A tryptophan in one of the target's helices lies at the binding site, alongside acidic residues and other aromatic and aliphatic side chains. The target is a DUF4288 domain-containing protein from unclassified Methylococcaceae, possibly just one domain of it, and the binder is a nanobody.

Target sequence: MVKHSEMLKIDGTYQIISAEAPVQLDNPVCDIDRETARQNALADAREDWGSDYSMVQYVLNKDMDAYDDICAMEKSAVYLEVLNEASSAWYPDFSMVKYSLEKDLEAYKDVQ

Starting nanobody: QVQLVESGGGLVQAGGSLRLSCAASRSSRGFFRMGWYRQAPGKQRELVADISVDGSTNYADSVKGRFTIARDNAKNTAYLQMNSLKPEDTAVYYCNAVKGIIPDAALWGQGTQVTVSS

Predicted structure:
């Protein structure tokens, strides 16, 4: 369990330790159901904006658009590797997760 | 609500140095860009320096070579080292931070006065 509320943070690792585990278990964004992800993003936006409800809603909407974009991408091995690193840095700021993911995927393509 | 807390302003003689700090009131992630603007009486607020999460910086021409911006991403803190200060640097300095990659989601500090006497 990743405890988001205090200092009880696991380093964002969602890995299954078994070498024989199915690979699909490694998506730290899309393996979390959308409503749970939305609640995490909402809590994050509320920490930043408090009772500025218009700004909370605006930021949340941008983050959930980003969540949807992330989860519509092709889930290759390199996508999952990069996404795990981006999510570790930025979750649940999905706008930043998406930005970091796309930047690193573009760099990967450029060196093939 | 996250607040930006500025410190390090004050009165200094020309040629002196000051270091401004701007810290977020909590350790939340997500400031894509942090920076400093300044406003002298009767003038428009102007960019002094900013720094993005990847370390990229921009400086106003009037401060290049004298001011250095840095950030500590773990602490959500930006620092502005101001060397070789001139009387024309006298202004209120405002910290600004853009939350995430969302340009309209910006926070401002309350401002800290920097006064450079000749």

Every structure and outcome here comes from prediction, and nothing has been measured in an assay. Numbering is sequential along each chain, not an antibody scheme. Each step changes the parent, meaning the best design so far.

At the start, the binder's CDR1 and CDR2 lie against target W90, M96 and Y99. Its CDR3 spans target D48, W49, Y58, V59, K62, S95 and Y99, and its N-terminus meets target E47, D48 and W49.

## Step 1: S28D+G30R

In CDR1, S28 grazes target E47 and G30 grazes target W90. The S28D+G30R variant is predicted to bind about as well as the parent, which stays. D28 finds no steady partner and R30 only brushes W90, so the longer side chain appears to add little in this setting.

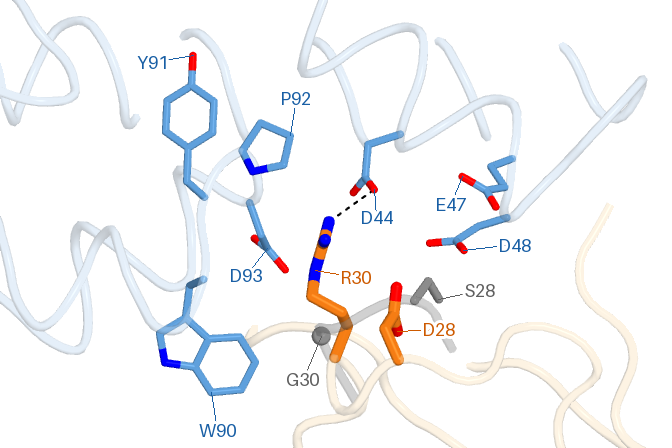
S28D+G30R near target E47 and W90, with old side chains gray, new ones orange and target residues blue. Only one of the repeated predictions is pictured each time, with dashes for its possible hydrogen bonds; the discussion ignores those that don't recur across predictions.

## Step 2: S28N

This change again replaces the serine at the edge of target E47. The resulting binder is modelled as roughly as tight as the parent and is not kept. N28 hydrogen-bonds to E47, but such a bond may gain little over those both groups can make with water.

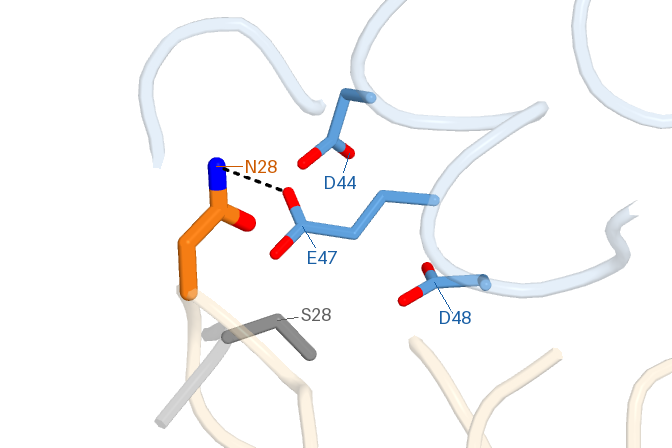
S28N with target D44, E47 and D48.

## Step 3: R26S

R26, in CDR1, has only a glancing contact with target E47. The predicted effect of R26S on binding is neutral, and the parent stands. S26 has no lasting contact, while binder R29 now packs on target W90. The arginine at 26 seems to contribute little in this pose.

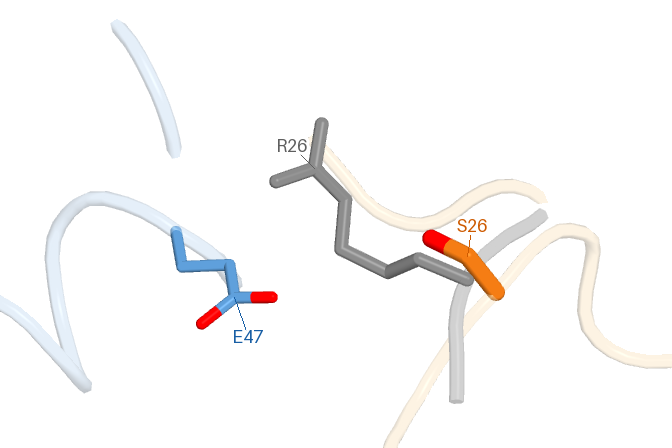
R26S beside target E47.

## Step 4: V53S+K99R

V53 in CDR2 packs on target W90, and K99 in CDR3 lies against target D48 in a salt bridge. The V53S+K99R form is predicted to grip more tightly and becomes the parent.

R99 keeps the salt bridge, while S53 only skims W90. Binder F32 shifts from target Y99 to W90, binder V2 and S28 gain contacts with target E47, and the salt bridge from binder D54 to target K103 goes. Arginine's broad charged head may suit the acidic patch, or serine may make room for F32. Neither change is tested alone.

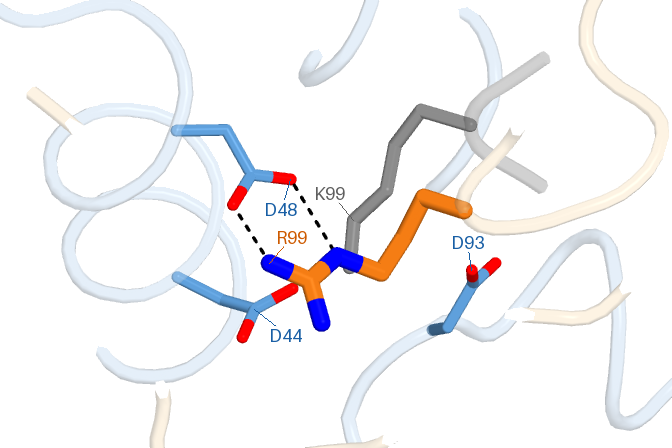
K99R with target D44, D48 and D93.

## Step 5: G30R+G100T

G30 now has no steady contact, and G100 in CDR3 lightly touches target D93 and M96. This variant is computed to bind about as well as the parent and is set aside. R30 packs on target A89 and W90, and T100 hydrogen-bonds to D93, but binder V2 and S28 lose contacts with target E47. The gains and losses may cancel.

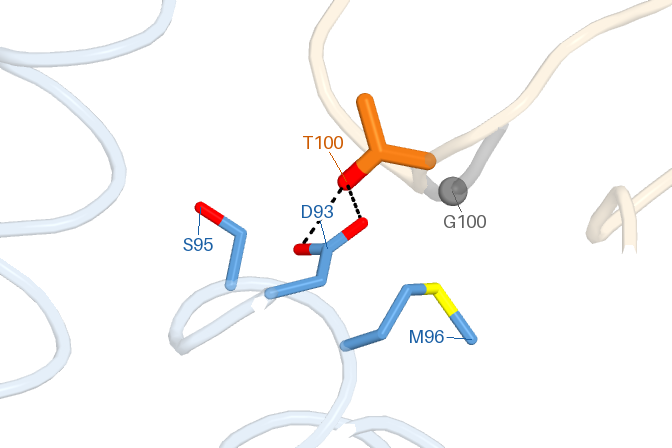
G100T with target D93, S95 and M96.

## Step 6: S28D+G30R

The pair from step 1 returns, with S28 now hydrogen-bonded to target E47 and G30 still without a partner. The result is a tighter predicted binder, and it takes over as parent.

D28 has no steady contact, but R30 lies on target W90, an aromatic surface suited to arginine's flat cationic group. Binder R26 also salt-bridges to target D44 and packs on E47. Since the pair was neutral before, its benefit probably depends on the changes from step 4.

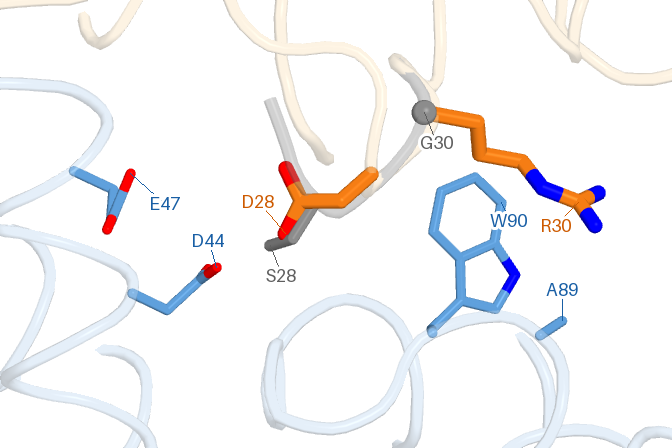
S28D+G30R with target D44, E47, A89 and W90.

## Step 7: I101L+I102V

In CDR3, I101 rests on target S95, M96 and Y99, and I102 on target Y58, V59, K62 and S95. The predicted effect is strongly unfavorable, so both isoleucines stay. Neither replacement packs on S95, and binder P103 loses its backbone hydrogen bond to Y58. Side-chain shape may matter here beyond hydrophobicity, though these modest losses do not fully explain the drop.

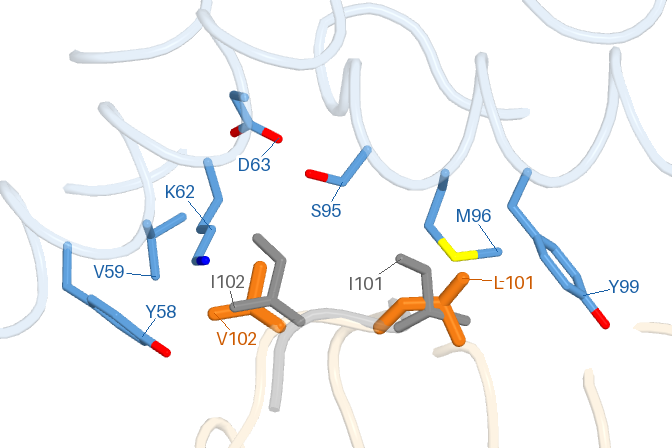
I101L+I102V with target Y58, V59, K62, S95, M96 and Y99.

## Step 8: R29N+R99S

R29 in CDR1 salt-bridges to target D44 and D93, packs on P92 and hydrogen-bonds to the W90 backbone. R99 pairs with target D48. The R29N+R99S form is expected to grip far less tightly and is dropped. The model cannot place it with confidence, so no new contacts can be read. Removing both positive charges from the acidic patch is the likely cause.

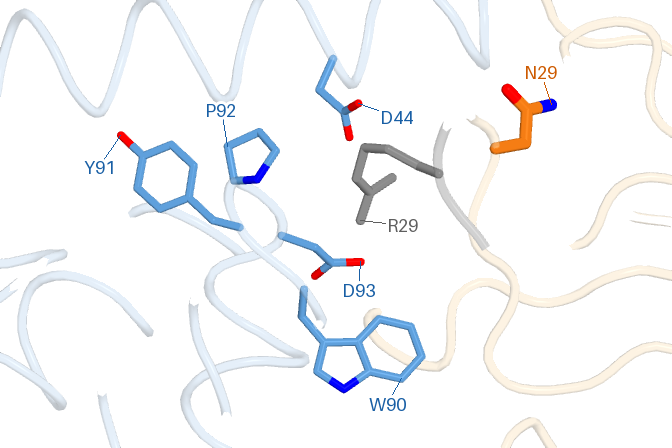
R29N, overlaid on the parent's pose, with target D44, W90, P92 and D93.

## Step 9: G100T

G100, in faint contact with target D93 and M96, now changes alone. The variant is predicted to be a far worse binder than the parent, which remains.

T100 again hydrogen-bonds to D93, but binder R29 and R99 find new acidic partners and R26 loses target D44 and E47. Threonine may disturb an arginine arrangement that this parent relies on. R26 had yet to make those contacts in the parent of step 5, which could explain the neutral result there.

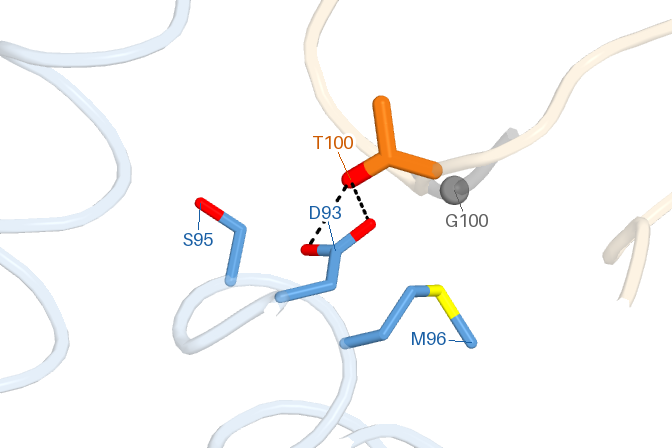
G100T beside target D93, S95 and M96.

## Step 10: R30V

R30 packs on target W90. With valine there, the binder is modelled as looser than the parent and is not kept. V30 hardly reaches the ring, and binder R29 slips off target P92. This single change supports a role for arginine's reach, and perhaps its charge, at W90.

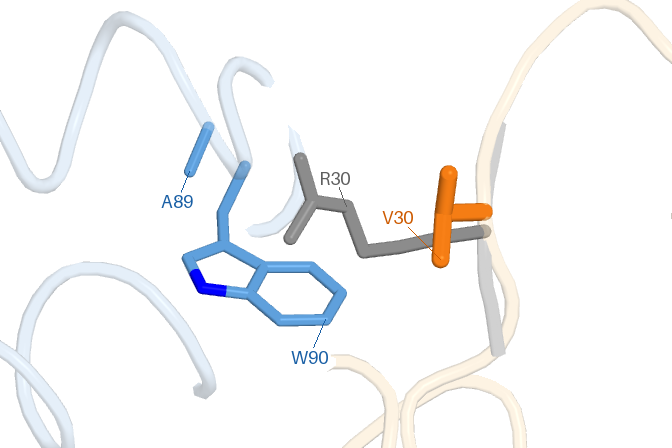
R30V with target A89 and W90.

## Step 11: F31Y

F31, in CDR1, only brushes target W90. The predicted effect of F31Y is strongly favorable, and it becomes the parent.

Y31 packs on target D48 and hydrogen-bonds to it. Binder R99 adds a salt bridge to target D44 and packing on V59, while binder R29 shifts its packing from target D44 and P92 to D93. The added hydroxyl probably anchors the ring at a carboxylate and helps organize the nearby arginines.

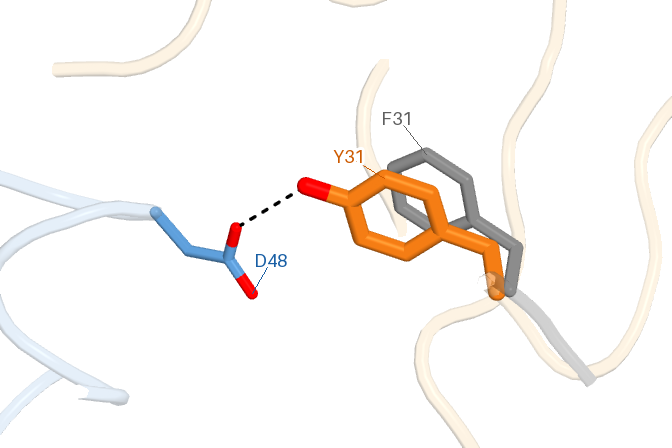
F31Y with target D48.

## Step 12: R29G+P103G

R29 bridges target D44 and D93, and P103 in CDR3 makes a backbone hydrogen bond to target Y58. This form is computed to grip much less tightly and is discarded. Neither glycine holds a contact, and binder Y31 and I101 lose packing, although binder D104 picks up Y58. Lost charge and floppier loops could both contribute.

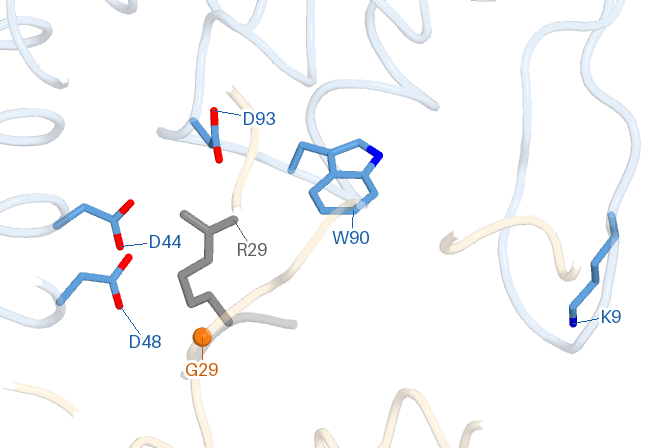
R29G with target D44, D48, W90 and D93.

## Step 13: S53I+R99N

S53 now packs on target W90. R99 forms salt bridges with target D44, D48, D63 and D93 and packs on V59. The variant is predicted to bind worse than the parent, which stays. I53 still rests on W90, while N99 hydrogen-bonds to D93 and packs on target M96. A neutral amide cannot replace the salt bridges, making it the likelier cause, though it is not isolated.

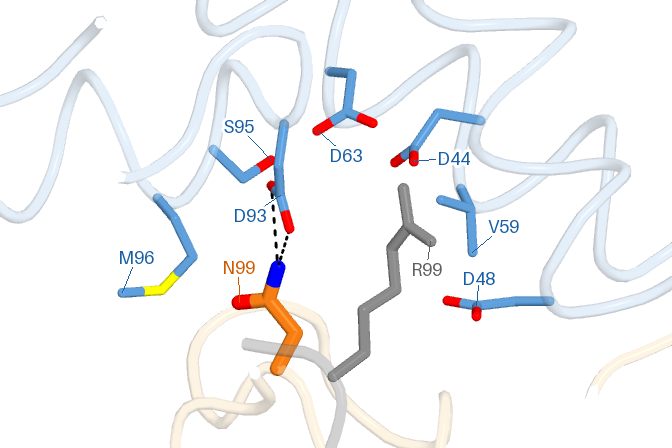
R99N with target D44, D48, V59, D63, D93 and M96.

## Step 14: F32V

F32 in CDR1 spans target W90, M96 and Y99. The resulting binder is predicted to be looser, so phenylalanine is retained. V32 keeps W90 and M96 but misses Y99, and binder S53 comes off W90. Valine appears too small to cover this hydrophobic patch.

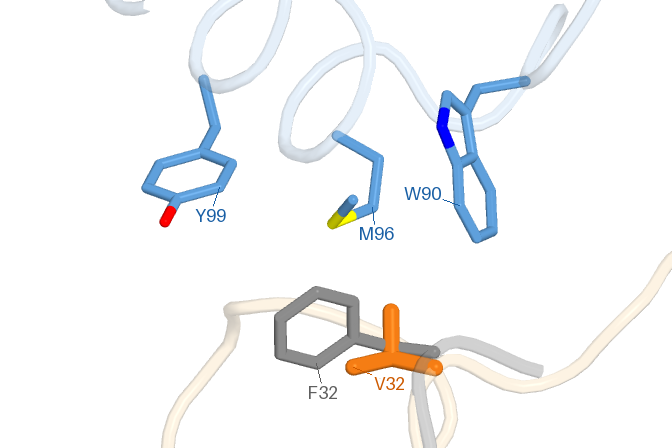
F32V with target W90, M96 and Y99.

## Step 15: I101P+P103A

I101 packs on target S95, M96 and Y99, and the P103 backbone bonds to target Y58. The computed effect is about neutral, leaving the parent in place. P101 keeps only Y99, A103 has no steady contact, and binder I102 loses target Y58, V59 and K62. Binder D104 apparently compensates by packing and hydrogen-bonding at Y58 and salt-bridging to K62.

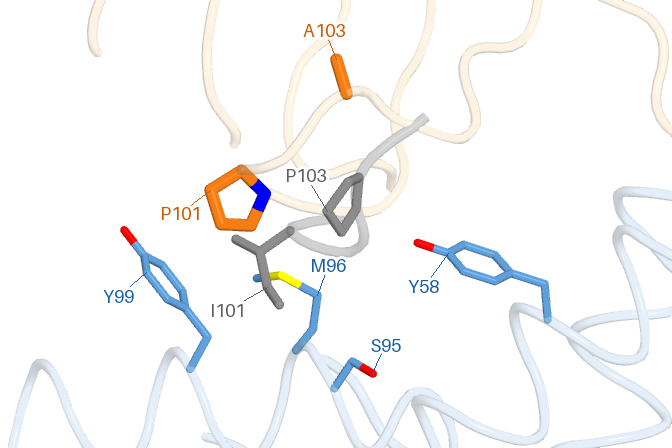
I101P+P103A with target Y58, S95, M96 and Y99.

## Step 16: D28L+A106V

D28 has no steady target contact, and A106 in CDR3 grazes target W49. The D28L+A106V form is predicted to grip far less tightly and is not kept. Contacts at the changed positions stay much the same and do not explain this. Binder R29, however, loses target D44 and D93, which suggests an indirect effect on loop shape from either change.

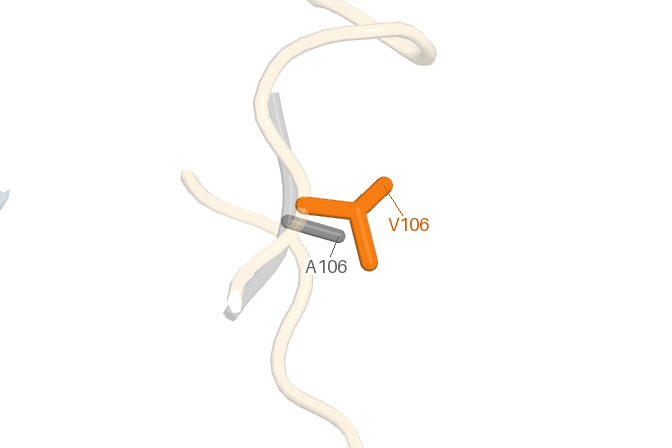
A106V, with no target residue near enough to be drawn.

## The resulting design

The best design is the one from step 11, carrying S28D+G30R+F31Y+V53S+K99R. It is predicted to bind far better than the start, with a confidently modelled interface.

Final nanobody: QVQLVESGGGLVQAGGSLRLSCAASRSDRRYFRMGWYRQAPGKQRELVADISSDGSTNYADSVKGRFTIARDNAKNTAYLQMNSLKPEDTAVYYCNAVRGIIPDAALWGQGTQVTVSS

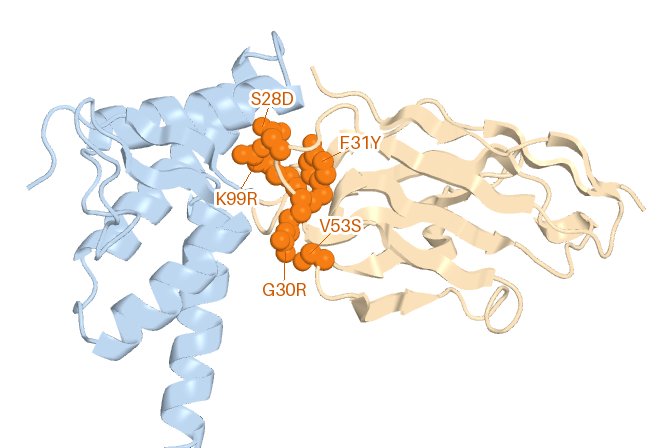
The final complex, with the target pale blue, the binder pale orange and side chains that differ from the start as orange spheres.

## What this target wants

The predictions favor long, positive side chains facing target D44, D48, D63 and D93. Binder R29 and R99 supply them, with R26 alongside, and Y31 adds a hydroxyl-bearing ring at D48. Target W90 favors arginine at binder position 30, and the patch it forms with M96 and Y99 favors a large aromatic at 32. Serine suffices at 53.

In CDR3, the predictions favor I101 and I102 against the target helices carrying Y58 and S95, although a rearranged loop using D104 does about as well. They favor keeping glycine at binder position 100 and disfavor valine at 30 or 32. Paired changes also warn against neutralizing R29 or R99, reshaping both isoleucines, or enlarging the hydrophobic side chains at 28 and 106 together. A new hydrogen bond alone does not ensure a predicted gain, particularly when the arginines lose their partners.